The target is a bacterial NUDIX domain-containing protein.

Target sequence: MSYSNYKKKEPKNSTEQVSAGILVYRVNKKNKQIEVLLVHPGGPYWQNKDLKAWHIPKGGVVKGEDYLITAIREFEEETGLNLTKNDIKKLKYLYRVRSKGGKIVHIYFLNKDFKKDKFGTSKEYIEIEWPPSSGIKKIYPENDKVEYTDLETAKDKIIPYQLPALIRLEKLLKGET

Starting minibinder sequence: QKIKTLSLDDYDDEDMLEAFMDIFKAYLKERLGSSGGSSGSEALEEFMKDLKRQFPDDDELIDRLFRRLLQ

Backbone model:
């Protein structure tokens, strides 16, 4: 009781939360640039924010769940894409990053060219009272866009705490050439 | 289908402050422009209350952001 569950009873915004996610990349066949797959948060608070708003698909690790299993589940839920057994075998650990609130995100990576017609929106939704103080509740997808973005542009668009994962990927890929 | 609690944990204070201020300015303009408008202080408190209702896990963060505004 006191050691495993006390963190779920801590004040919200605890620094001990753990998440896992997957950074998918591809090499664009026309221009040979590295592109990364990011998602954009849904809802009116972010609808007009492009810079410092996109993120690597990720989600919270549930008790007893392996980080890789969490990363796969959350990737599929947030993008609408499916990973094959071959894709899963190719997943490798990339890096871990820490949010401003202290959340640890373990990030795996995969080289895969998903076709745009397979992109979905998040299977998860948020409920927001909009406009503020209106009494009107509206439903939005948790993430409203899924896009490949060239790596240099992605560095400007990604939420800042995740930027080191993009830099780690870039170093890894350039060092392998 | 599956409804989640909103969370602000992923965002830098500056980015969140920018997003909230744009919305708050529109909210304040509507409130002060109506014949029954509140003072700016009252409008801010109401907006913070609404934010805490929308982001129930982020009370301390919301308080911190608005303390920075009042400096």

All structures and outcomes here come from computer prediction, and none has been measured in an experiment.

The first step models the binder mutation I3→Y, which appears to enhance binding to the target. In the binder's N-terminal loop, I3 rests against target Y125 and I139. The tyrosine keeps both and also reaches I126 and E127, so its broad ring probably covers more of this strand. That seems to outweigh the loss of a backbone hydrogen bond from binder K2 to target Y125 and a salt bridge from binder K4 to target E124. Y3 is carried forward.

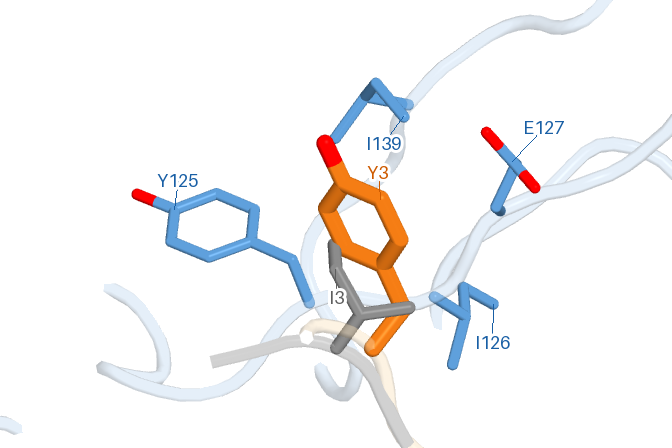
I3→Y beside target Y125, I126, E127 and I139, with the old side chain gray, the new one orange and the target's residues blue. Here and below, any dashes link polar atoms that lie close in one sampled model; the text follows the consensus of the predictions, so the two can differ.

For the variant combining Y11→E and F20→I, the interface is predicted to bind far worse. Beforehand, binder Y11 in the loop lies against target W46 and I159, and F20 in the first helix meets target Y45. The variant has no reliable placement on the target, so its contacts cannot be read. Removing aromatic rings from a hydrophobic patch is a plausible cause, but the blame cannot be divided between the mutations. Both are discarded.

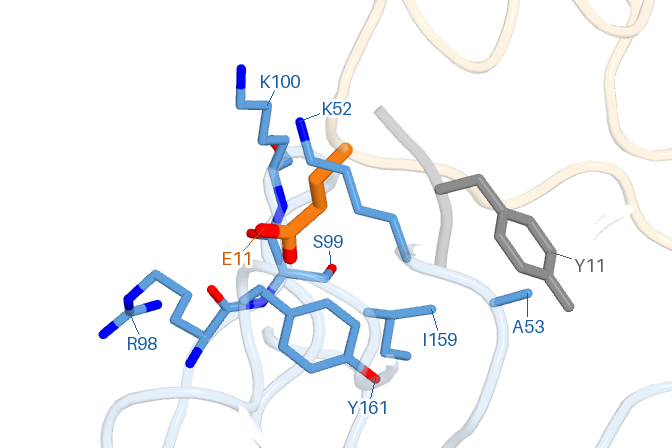
Y11→E, with the variant laid onto the earlier design's pose, near target K52, S99, K100, I159 and Y161.

In the D10→L variant, the modeled interaction is greatly weakened. Binder D10, in the same loop, forms salt bridges with target K58 and K103, hydrogen-bonds to Y161 and lies against I159 and Y161. With leucine, the prediction settles on no convincing complex. Leucine is close to aspartate in size but offers neither charge nor hydrogen bonding, which probably leaves the lysines without a partner. D10 stays.

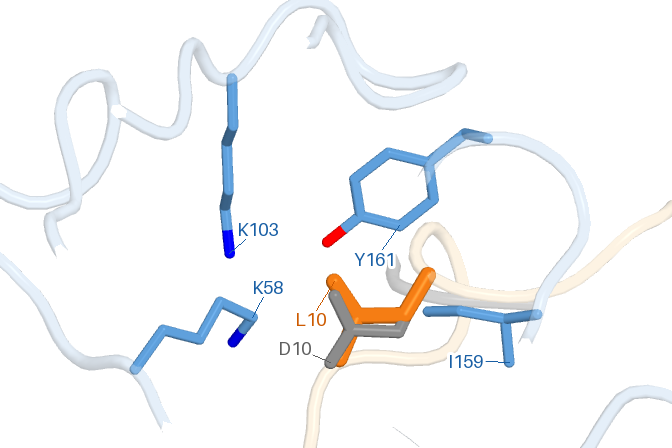
D10→L among target K58, K103, I159 and Y161.

With D50→T, the binder is expected to grip the target better. D50, in the second helix, hydrogen-bonds to target S133 but also holds its negative charge close to target E129. Threonine keeps the bond to the S133 backbone and settles against P132. Relief of the repulsion is a likely explanation, even though binder L8 loses touch with target W46 and binder Y27 loses a hydrogen bond to S133. T50 joins the best design so far.

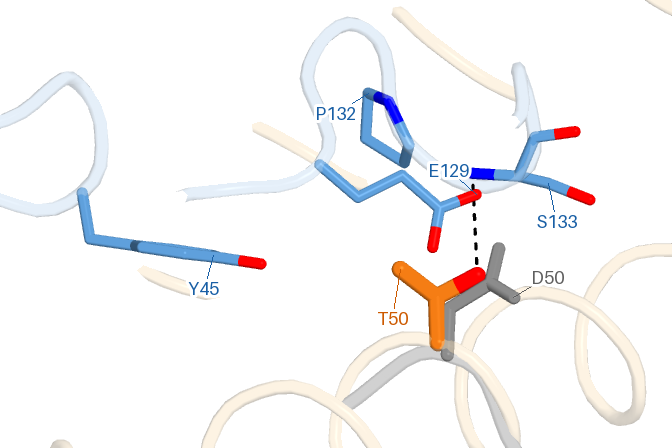
D50→T with target Y45, E129, P132 and S133.

Versus the best design so far, the D9→Q variant is predicted to be about as good a binder. The binder's loop residue D9 hydrogen-bonds to target S99 and the G101 backbone and forms a salt bridge with K103. Glutamine only grazes S99, K100 and G101. The contacts do not explain why this loss costs so little, and with nothing gained, D9 is retained.

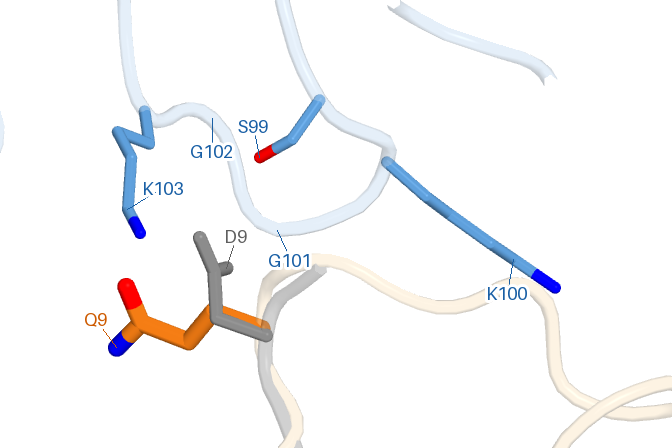
D9→Q beside target S99, K100, G101, G102 and K103.

The next step models D12→N, which appears to leave binding essentially unaffected. Aspartate and asparagine both rest on target P160 from this position in the binder's loop. They are nearly the same shape, and proline has no charge to pair with, so the acid probably adds little here. The mutation is not kept.

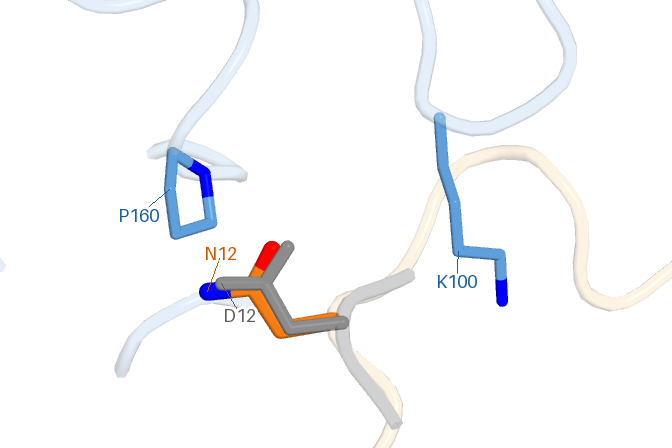
D12→N near target K100 and P160.

For the variant with E45→Q and Q54→N, both in the binder's second helix, the computed interface binds better. Binder position 45 has no lasting contact with the target before or after. N54 keeps the contacts that Q54 makes with target Y45, I128 and E129, including a hydrogen bond to the E129 backbone, and adds a hydrogen bond to Y45. Binder T50 also comes to rest against E129. The shorter amide may fit this spot more closely, but removing a charge at position 45 could matter too, and neither mutation is tested alone. Both are carried forward.

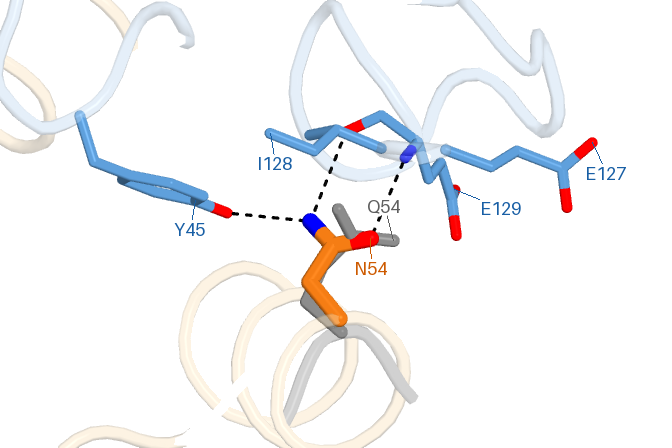
Q54→N with target Y45, E127, I128 and E129.

When D9→Q is made on this updated design, the predicted interaction is weakened. Glutamine gives up the hydrogen bond to target S99 and the salt bridge with K103, leaving a backbone-to-backbone hydrogen bond with G101. A short acid seems to suit this site, yet the same mutation was neutral earlier, so its value apparently depends on the rest of the design. D9 remains.

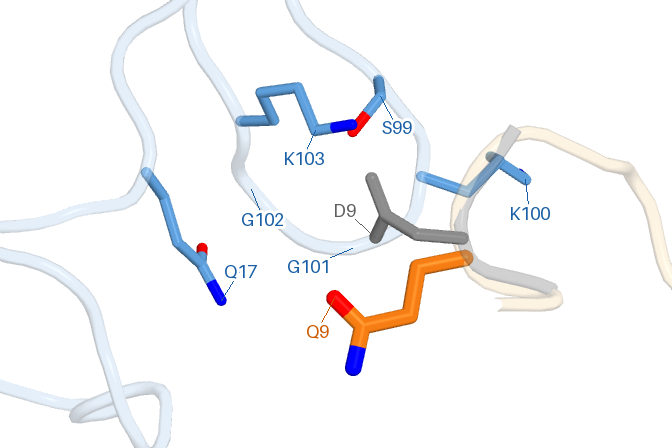
D9→Q near target Q17, S99, K100, G101 and K103.

With F47→Y, the modeled binder grips the target worse. Either ring, projecting from the second helix, lies against target P132, and the added hydroxyl finds no hydrogen-bonding partner on the target. Farther away, binder L6 loses contact with target I128, and binder D9 loses its bond to the G101 backbone. The hydroxyl may shift how the binder sits, although the local contacts do not show how. F47 is kept.

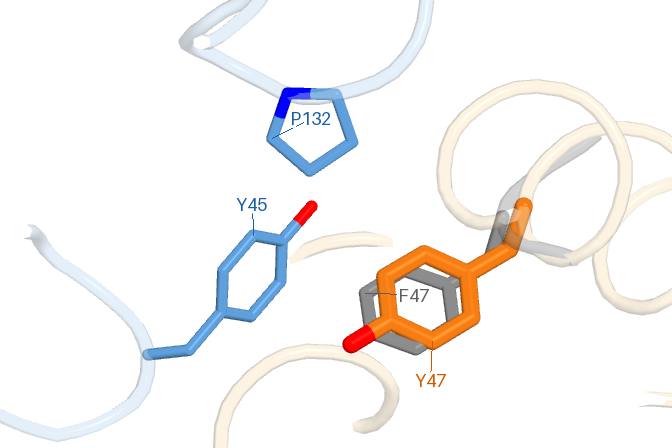
F47→Y next to target Y45 and P132.

Against the best design so far, the D15→S variant is probably an equally good binder in the model. D15, in the first helix, lies against target K49 and K52 and forms a salt bridge with K49, whereas serine merely brushes these lysines and W46. Salt bridges exposed to water often contribute little, which may be the case here. The design keeps D15.

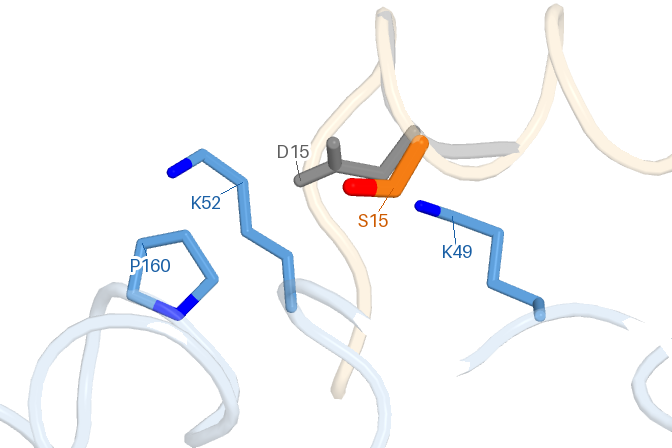
D15→S near target K49, K52 and P160.

The step that models A19→H appears to enhance binding. From the first helix, the small alanine scarcely reaches target Y45 and K49. Histidine spans the gap, hydrogen-bonding to the Y45 backbone and lying against K49. Target K100 also gains hydrogen bonds with the backbone of binder L8 and Y11, plus a contact with D13. In exchange, binder D15 and E18 lose interactions with target K49, and binder I23 leaves target W130. The benefit may therefore come from both the new side chain and a resettling of the loop. H19 is adopted.

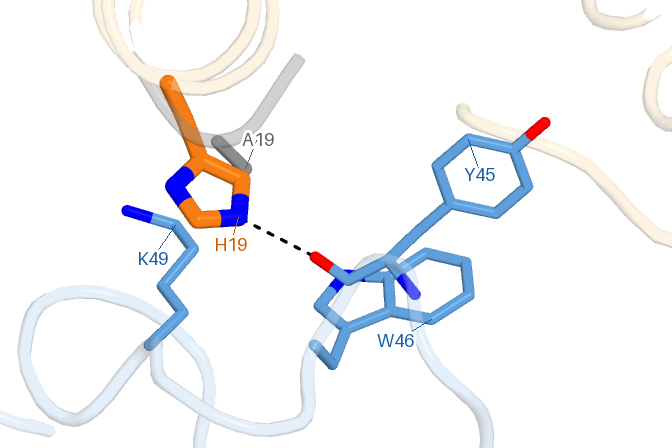
A19→H with target Y45, W46 and K49.

For the D10→Q variant, the interface is computed to bind worse. Glutamine still touches target I159 and Y161 and hydrogen-bonds to Y161, but the salt bridges with K58 and K103 are gone. Binder L6, L8 and D9 also lose contacts, while binder E46 and T50 gain hydrogen bonds to target S133. Together with the leucine result, this suggests that polarity helps at position 10 but cannot replace negative charge. The mutation is dropped.

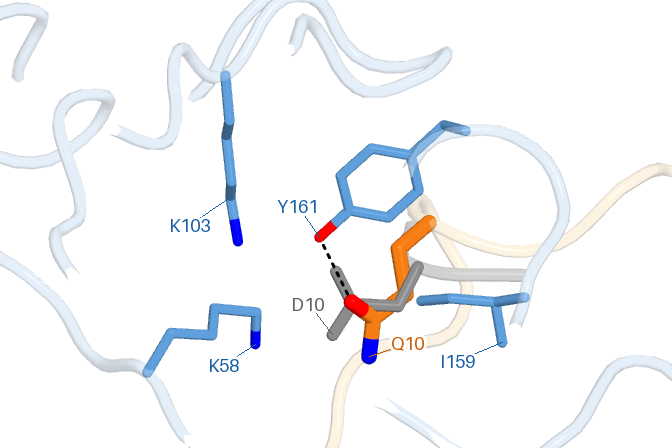
D10→Q among target K58, K103, I159 and Y161.

In the D10→E variant, the predicted interaction is preserved. Glutamate keeps the salt bridges with target K58 and K103 and the hydrogen bond to Y161, supporting the idea that charge is what counts. It no longer touches I159, and neighboring binder D9 loses its bonds to target S99, G101 and K103, with no evident net cost. Since the longer acid brings no advantage, D10 stays.

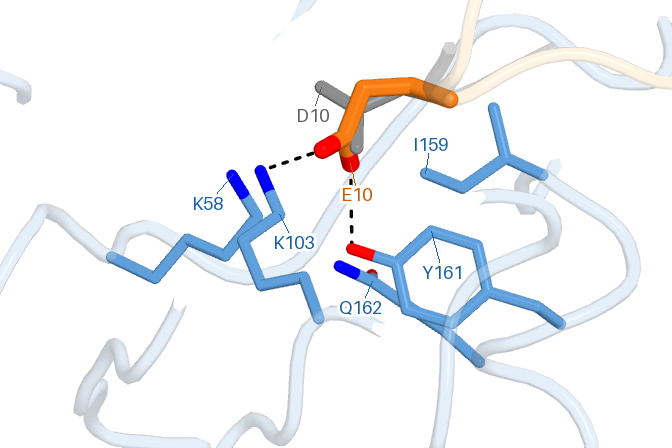
D10→E among target K58, K103, I159, Y161 and Q162.

With F47→L and L51→Y together, the binder is expected to grip the target worse. Both positions, in the second helix, keep their partners: 47 touches target P132 and 51 touches target Y45. The contacts thus offer no clear explanation. Leucine may cover the proline less well, or tyrosine may crowd Y45, but the pair cannot be separated. Neither is kept.

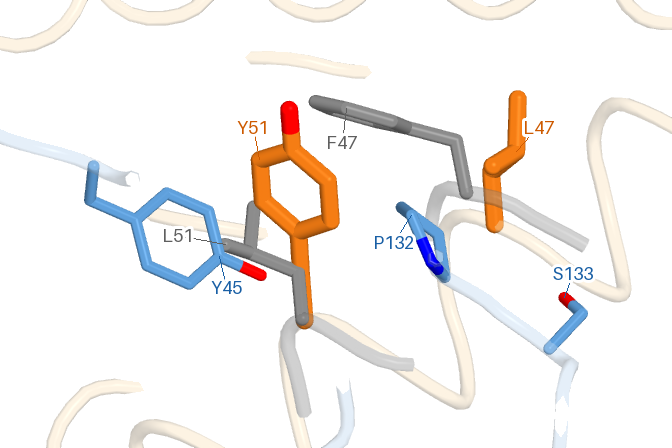
F47→L and L51→Y with target Y45, P132 and S133.

Versus the best design so far, the R64→K variant is predicted to bind about equally well. This position in the binder's third helix makes no sustained contact with the target as either residue, and the positive charge is conserved, so little change is unsurprising. R64 is left in place.

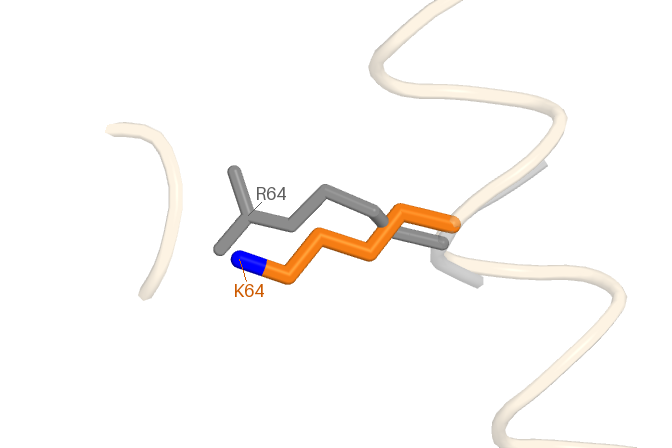
R64→K, with no target residue close enough to be drawn.

The best design overall carries I3→Y, A19→H, E45→Q, D50→T and Q54→N. It is predicted to bind far better than the starting design, with a confidently modeled interface.

Final sequence: QKYKTLSLDDYDDEDMLEHFMDIFKAYLKERLGSSGGSSGSEALQEFMKTLKRNFPDDDELIDRLFRRLLQ

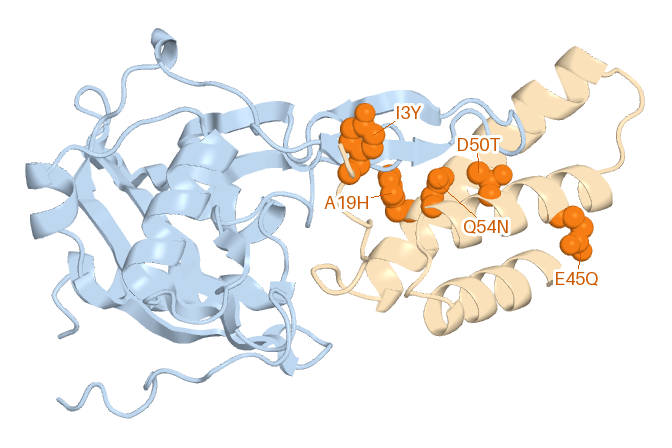
The whole final complex, with the target pale blue, the binder pale orange and the side chains that differ from the start as orange spheres.

For this target, the predictions favor an acid at binder position 10, aspartate or glutamate, to pair with target K58 and K103 and hydrogen-bond to Y161. Aspartate is also the safer choice at position 9. Around target Y45 and W46, they favor keeping the binder's hydrophobic side chains, including Y11, F20 and L51, though these were changed only in pairs of mutations. Phenylalanine at 47 is the preferred option tried against target P132.

The modeled gains come from a broad aromatic ring at binder position 3, along target Y125 to E127, a histidine at 19 that reaches the target Y45 backbone, and a small neutral side chain at 50, near target E129. Asparagine at 54 is favored in combination with glutamine at binder position 45. Binder positions 12, 15 and 64 tolerate the substitutions tried. The predictions argue against removing the charge at 10, placing an acid at 50, adding a hydroxyl to F47, or giving up the rings at 11 and 20 together.